The starting design was a nanobody directed at a TfoX/Sxy family protein from Nitrososphaerota, and it sat with CDR2 and CDR3 on adjoining parts of the target. Structures and binding outcomes here are all model predictions, which experiments might contradict.

Target: MKFQKANAEMVSFFDAIAPAAGAGIEKRKMFGYPCRFVNGNLFMGLYNNNMILRLPENDRADFVKLGGKPFEPMPGRIMKEYVLVPKEMIRSRGLKAWIGRSLSYASALPPKQKKAKKKK

Starting nanobody: EVQLVESGGGLVQPGGSLRLSCTTSTSLFDLIGIGWYRQAPGKQRELVASILFRVNINYADSMKGRFTISRDNARNTVFLEMNNLTTEDTAVYYCNAGRMDRSGSVYEYWGQGTQVTVSS

Predicted starting complex, target first:
Amino acid sequence: MKFQKANAEMVSFFDAIAPAAGAGIEKRKMFGYPCRFVNGNLFMGLYNNNMILRLPENDRADFVKLGGKPFEPMPGRIMKEYVLVPKEMIRSRGLKAWIGRSLSYASALPPKQKKAKKKK
Amino acid sequence: EVQLVESGGGLVQPGGSLRLSCTTSTSLFDLIGIGWYRQAPGKQRELVASILFRVNINYADSMKGRFTISRDNARNTVFLEMNNLTTEDTAVYYCNAGRMDRSGSVYEYWGQGTQVTVSS
Repeated sequence: MKFQKANAEMVSFFDAIAPAAGAGIEKRKMFGYPCRFVNGNLFMGLYNNNMILRLPENDRADFVKLGGKPFEPMPGRIMKEYVLVPKEMIRSRGLKAWIGRSLSYASALPPKQKKAKKKK
Repeated sequence: EVQLVESGGGLVQPGGSLRLSCTTSTSLFDLIGIGWYRQAPGKQRELVASILFRVNINYADSMKGRFTISRDNARNTVFLEMNNLTTEDTAVYYCNAGRMDRSGSVYEYWGQGTQVTVSS
């Protein structure tokens, strides 16, 4: 049985709404899912057909009050700095502002030292 | 840091089968994701199969039931069972893993690769 992956419609939506590459922003795919890094720090991506965002604690609390959820990809394992954007919030007018807050948060983090050495 | 060691590649006739193994230097539980990519000469590296958050299995559409990813947690090993191989499956196959630290930073690791050659 094949597990779900992000469908083509959700991938297209993600690419349209996510910040463009450049100015320290990098488009990547990890394990088949599109995501975005800024200065080496992940700040948004897809998991199944949901968007995840990295946000500071106060913004996460506010996001949850608006219907967002803690990102818990496995029972009992909450990914501390990340929230899951439910499907019903994807079409909300405020989504781009939340993406902007995610980018701002991650941009203020210390740049990550490059690793993942490729030997080819 | 995480080391990944692939094995099981080789020469096989069209229609044949191979089983690749990737052994990690850490518990599979400590990884947020692990899987297989491949790169044929002159082509971009592409996802083959992955396991994300231990439960989300993803296959590239081109593999369509010919390949199966599985794991042995006790041996810190992930497998790729490849069946009904064709010359288009000739490539270097890479193990790839991701880890998230306590701050939420994501790190990516690659093995050195194992050659699979499908030729009559």

Numbering is sequential along each chain, not an antibody scheme. The nanobody's Tyr37, Leu47, Ser50 and Leu52 gathered around a target loop residue, Phe31. In CDR2, Phe53 lay against target Tyr47, Phe71, Pro73 and Met74, while framework Asp61 formed a salt bridge with target Lys5. CDR3 reached target Met30, Leu42, Arg54, Met79, Tyr82 and Lys112.

With Gly33Ile/Asn56Ser/Ser103Met/Glu108Ala in place, the nanobody was predicted to bind far worse. No reliable pose emerged, so the cause is uncertain. Binder Asn56 had hydrogen-bonded to target Tyr33 and Asn48, which a shorter serine might not reach, and isoleucine at 33 may have crowded target Phe31. The start remained the working design.

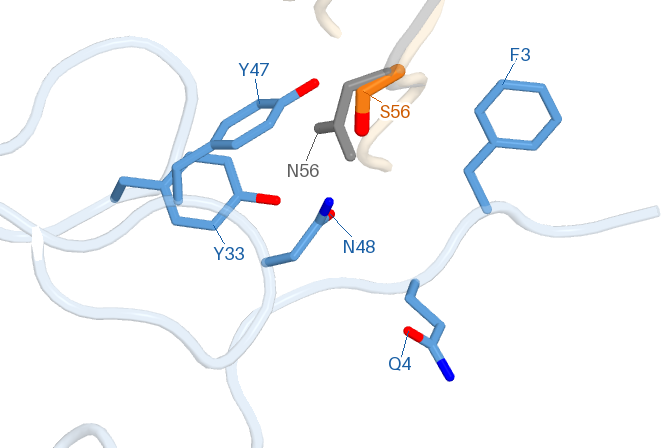
Asn56Ser laid onto the earlier pose near target Tyr33, Tyr47 and Asn48, with the old side chain gray, the new one orange and target residues blue. Only one of the repeated predictions is pictured each time, with dashes for its possible hydrogen bonds; the discussion ignores those that don't recur across predictions.

With Asn58Trp, computed binding stayed about level, and the mutation was set aside. This CDR2 position kept its contact with target Lys5 but lost a hydrogen bond to the target Phe31 backbone, as did binder Ser50. Gains elsewhere, including binder Phe53 against target Met79, may have compensated.

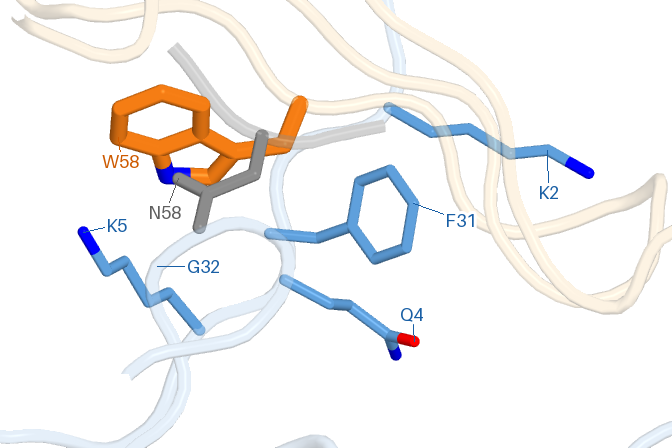
Asn58Trp with target Lys5, Phe31 and Gly32.

With Phe29Trp/Ile34Met/Ser50Met/Ser105Tyr, the modelled complex seemed far more loosely bound, and no dependable pose was found. Methionine cannot replace the hydroxyl through which binder Ser50 bonded to the target Phe31 backbone, and tyrosine at 105 adds much bulk beside target Lys112. Neither can be singled out.

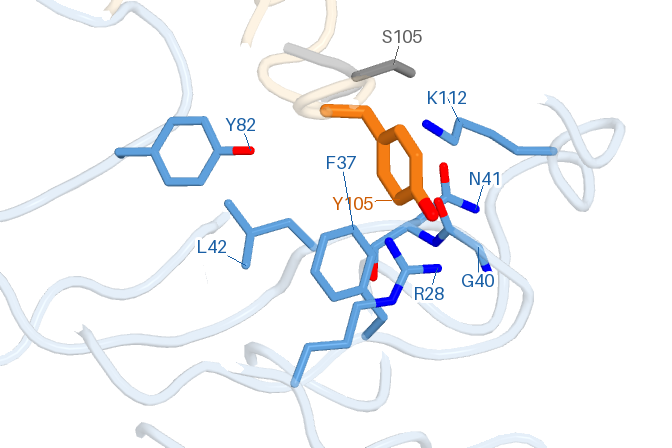
Ser105Tyr laid onto the earlier pose near target Leu42, Tyr82 and Lys112.

All told, the Leu52Ala/Asn58Tyr/Tyr59Gly/Asn96Ala variant was predicted to bind about as well as the start, and was not kept. Where binder Leu52 had met target Phe31, Tyr33 and Tyr47, alanine reached only Tyr33, and positions 58 and 59 made no persistent contact. The pose shifted, however, and binder Ala96 and Tyr37 settled against Phe31, perhaps making up the loss.

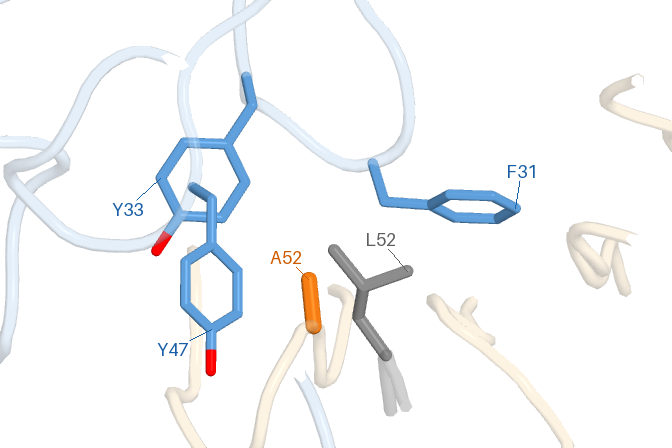
Leu52Ala with target Phe31, Tyr33 and Tyr47.

Ser103Asp held predicted binding roughly steady and was not adopted. This CDR3 residue bonded to target Arg54 through its backbone both before and after, and the added carboxylate formed no salt bridge.

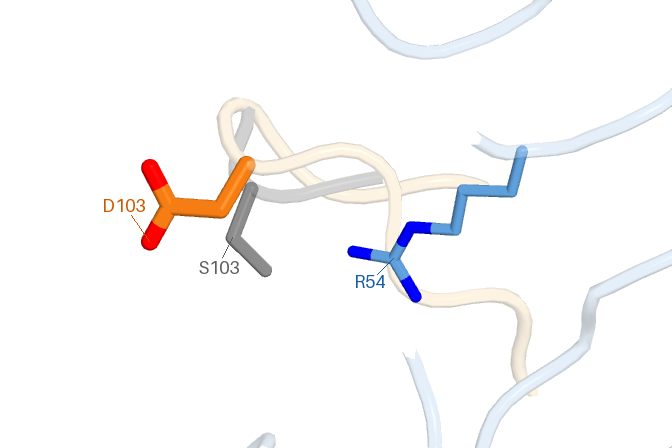
Ser103Asp with target Arg54.

With Arg54Leu/Met100Ile/Ser105Asn, the nanobody plausibly bound better, according to the prediction, and this became the working design. Binder Leu54 stayed against target Met74, a neighbour that should suit an uncharged, greasy side chain, and Ile100 preserved the contacts with target Met79 and Tyr82. Binder Asn105 still touched target Lys112 and added a hydrogen bond to target Arg54. In CDR1, the backbones of Phe29 and Leu31 also picked up target Arg77. The credit cannot be divided among the mutations.

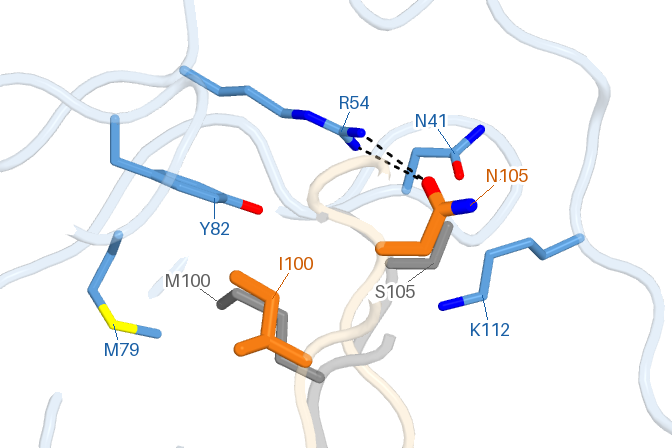
Ser105Asn and Met100Ile with target Arg54, Met79, Tyr82 and Lys112.

With Phe29Ile/Ile32Leu/Tyr107Met, expected binding fell. Binder position 29 kept its backbone bond to target Arg77, but Leu32 lost the contact isoleucine had made with target Met79. Met107 only grazed target Lys112, against which the tyrosine had rested. Looser packing in both CDR1 and CDR3 is a likely explanation.

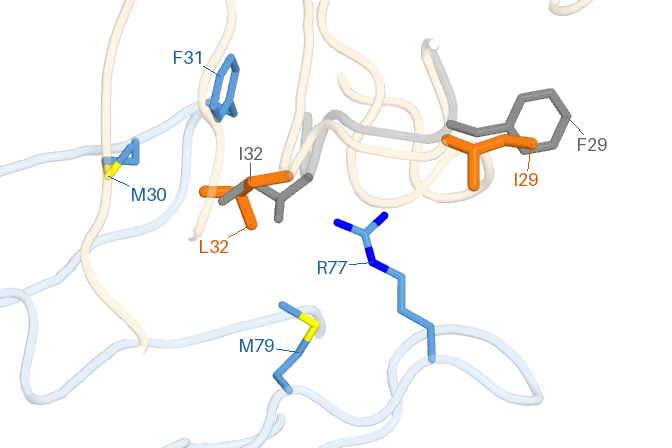
Phe29Ile and Ile32Leu with target Phe31, Arg77 and Met79.

With Leu31Tyr/Leu54Met/Asn58Lys, the computed complex seemed less tightly bound. Binder Met54 still met target Met74, but Tyr31 lost the backbone bond to target Arg77. Binder Lys58 traded the hydrogen bond to target Phe31 for contact with Gly32 and Tyr33. Since Asn58Trp had shed that bond harmlessly, the CDR1 loss or a new positive charge near target Lys5 may have mattered more.

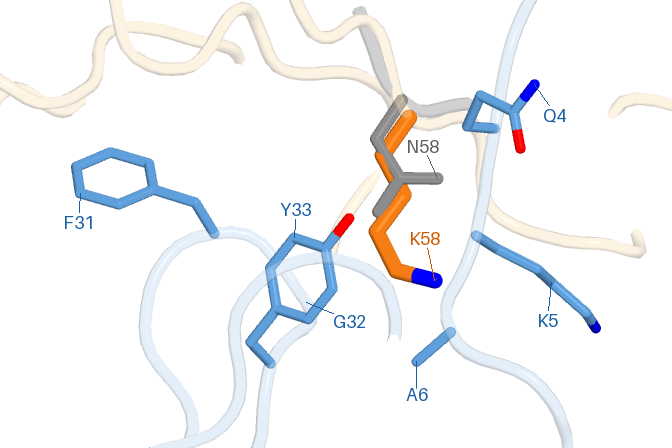
Asn58Lys with target Lys5, Phe31, Gly32 and Tyr33.

Overall, the Gly33Ser/Leu52Phe/Ile57Leu/Asn105Tyr variant was predicted to bind far more weakly, and it could not be placed with confidence. Phenylalanine at 52 may have overfilled the space among target Phe31, Tyr33 and Tyr47. Replacing binder Gly33 and putting tyrosine at 105 had each featured in an earlier loss of the pose, so both were also suspect.

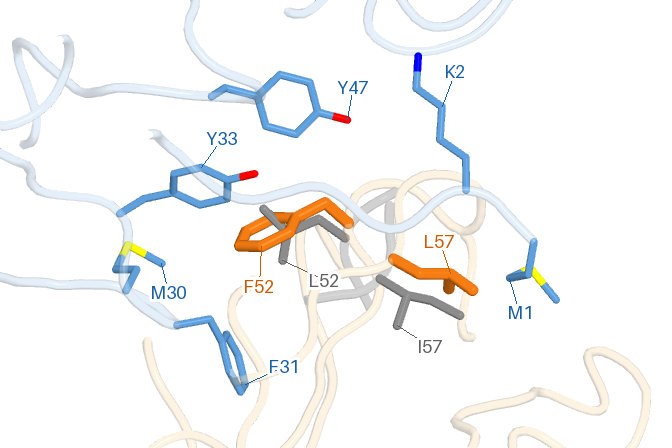
Leu52Phe and Ile57Leu with target Met1, Phe31, Tyr33 and Tyr47.

Phe29Tyr/Asn56Tyr/Gly98Gln/Gly104Asp lowered modelled binding sharply. Binder Gln98 gained contact with target Met30 and Phe31, and Asp104 bonded to the backbone of target Lys80 and Glu81, though it lost target Arg54. Meanwhile Tyr56 gave up the asparagine's bonds to target Tyr33 and Asn48, CDR1 lost its backbone bonds to target Arg77, and binder Ser50 and Asn58 lost theirs to Phe31. The new contacts apparently did not repay so much broken hydrogen bonding.

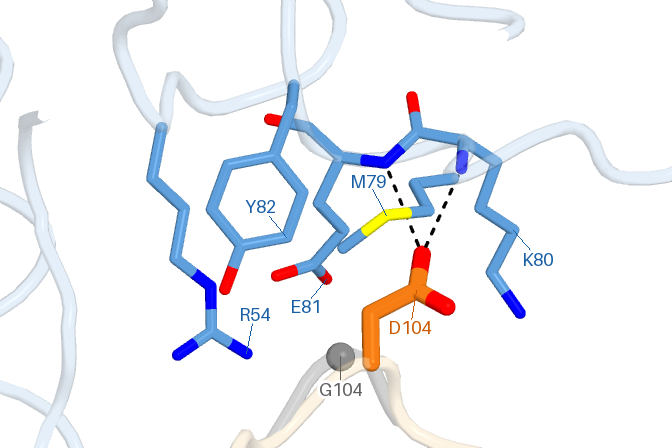
Gly104Asp with target Arg54, Lys80, Glu81 and Tyr82.

With Ile57Leu alone, the nanobody was expected to bind much the same, and isoleucine stayed. This CDR2 position lost its main-chain pairing with target Gln4 and only brushed target Phe3. By itself, then, the mutation seems unlikely to explain the collapse of the variant that had included it.

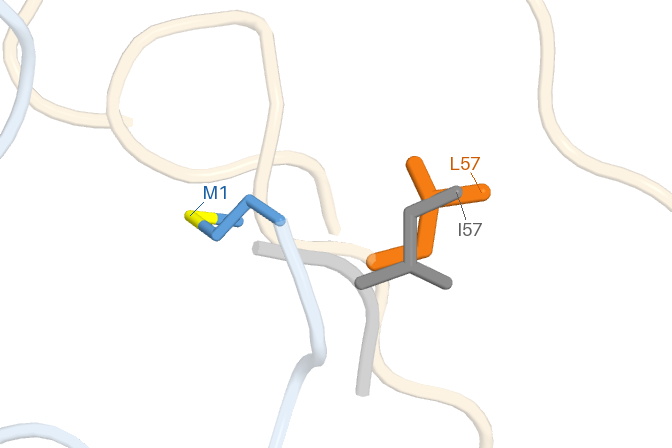
Ile57Leu with target Met1.

With Ser103Gly, predicted binding stayed about level, and the working design stood. The backbone bond to target Arg54 survived removal of the side chain, suggesting that the serine hydroxyl contributed little.

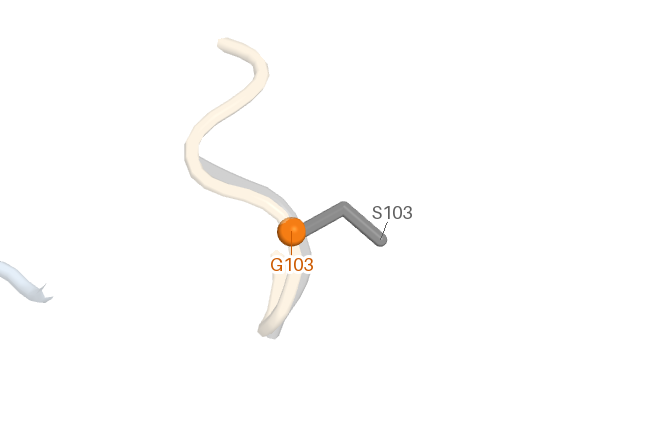
Ser103Gly, with no target residue close enough to be drawn.

With Ser103Glu, the modelled complex seemed about as tightly bound, so serine again stayed. Glutamate kept the same backbone bond to target Arg54 without forming a salt bridge. Binder Ser50, Asn58 and Gly104 each lost a hydrogen bond, while Tyr107 gained contact with target Lys115, to little net effect.

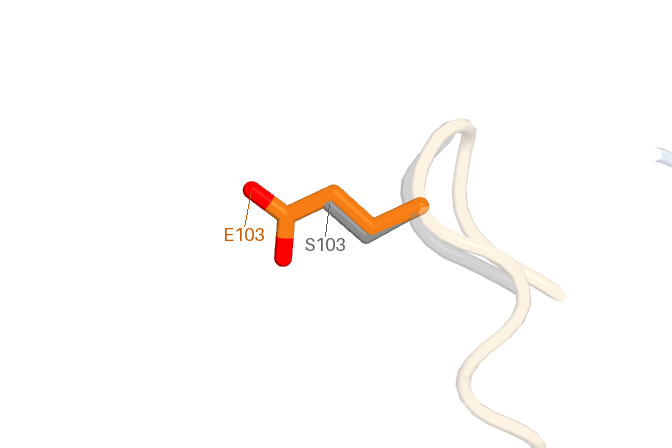
Ser103Glu, with no target residue near enough to be shown.

On balance, the Tyr59Met variant was predicted to bind more strongly, and it became the working design. Both side chains lay against target Phe3, but the surroundings changed. Binder Ile51 met target Met1, Val55 paired backbone to backbone with target Lys2, and Tyr37 bonded to the target Gly32 backbone, although Asn56 lost its bond to target Tyr33. The slimmer, flexible methionine may have let the target's N-terminal segment settle along CDR2.

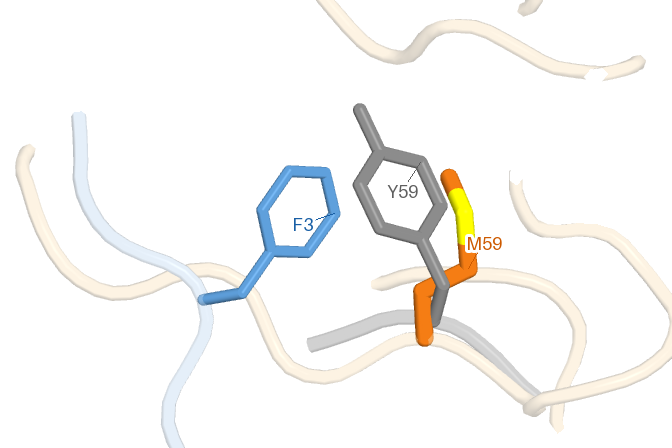
Tyr59Met with target Phe3.

Leu52Ile/Asn58Trp/Asn96Arg/Val106Tyr raised computed binding further and was carried forward. In CDR3, Tyr106 retained the valine's contacts with target Met30 and Leu42, and added target Phe37 and a backbone bond to Lys112. An aromatic ring plausibly fills this hydrophobic patch better. Binder Ile52 kept the leucine's aromatic neighbours, Trp58 lay against target Lys5 and Gly32, and Arg96 hardly reached the target. Binder Tyr37 lost its bonds to the target Phe31 and Gly32 backbone. Asn58Trp had been neutral on the starting design, so Tyr106 is an attractive explanation, but it was never tested alone.

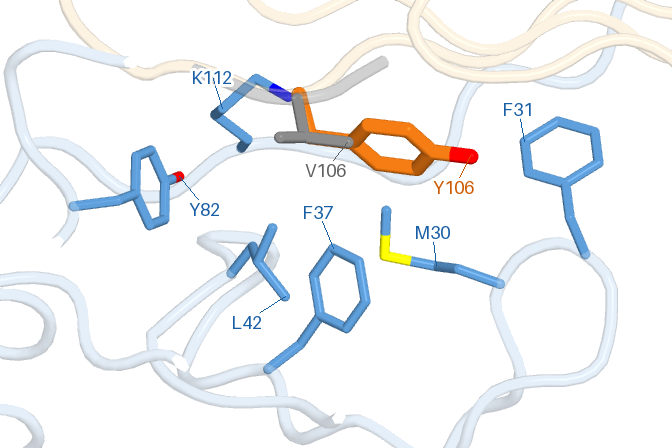
Val106Tyr with target Met30, Phe37, Leu42 and Lys112.

With Ile34Phe, the nanobody was predicted to bind worse, and the mutation was dropped. Either side chain at this CDR1 position only skimmed target Phe31, while binder Met59 lost a backbone bond to target Lys5. The contacts explain little here, though the larger ring may have disturbed the nanobody's own packing.

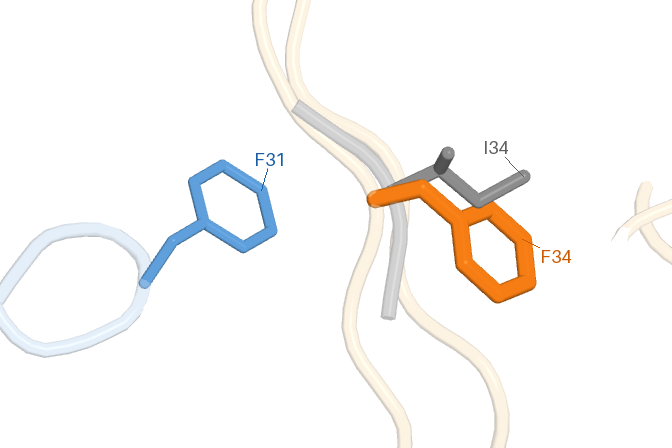
Ile34Phe with target Phe31.

The best design therefore carried Leu52Ile/Arg54Leu/Asn58Trp/Tyr59Met/Asn96Arg/Met100Ile/Ser105Asn/Val106Tyr. It had a confidently modelled interface and was predicted to bind far better than the start.

Final nanobody: EVQLVESGGGLVQPGGSLRLSCTTSTSLFDLIGIGWYRQAPGKQRELVASIIFLVNIWMADSMKGRFTISRDNARNTVFLEMNNLTTEDTAVYYCRAGRIDRSGNYYEYWGQGTQVTVSS

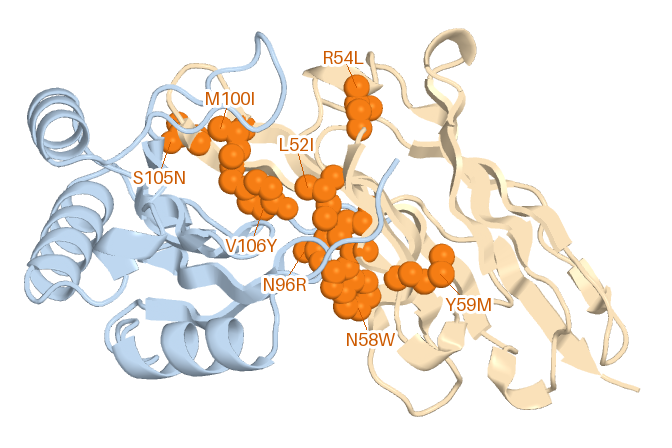
The whole final complex, with the target pale blue, the binder pale orange and side chains that differ from the start as orange spheres.

The predictions favored a binder that enclosed target Phe31 with Leu47, Ser50 and an aliphatic residue at 52, and covered the patch around target Tyr47, Met74 and Met79 with Phe53 and hydrophobic residues at 54 and 100. They favored CDR2 running along the target's N-terminus, with backbone pairing at 55 and 57, methionine at 59 and Asp61 opposite target Lys5. The preferred design also had an aromatic at 106 against target Met30, Phe37 and Leu42, and Tyr107 against target Lys112. Its polar anchors were Asn56 to target Asn48, Asn105 to target Arg54, and the CDR1 backbone to target Arg77.

Binder position 103 worked through its backbone and tolerated glycine or an acid without predicted gain, and 58 accepted tryptophan. The clearest thing to avoid was phenylalanine at 34. Replacing Gly33, Ser50 or Asn56, or putting phenylalanine at 52 or tyrosine at 105, accompanied the largest predicted losses, but always alongside other mutations, so those cautions are less certain.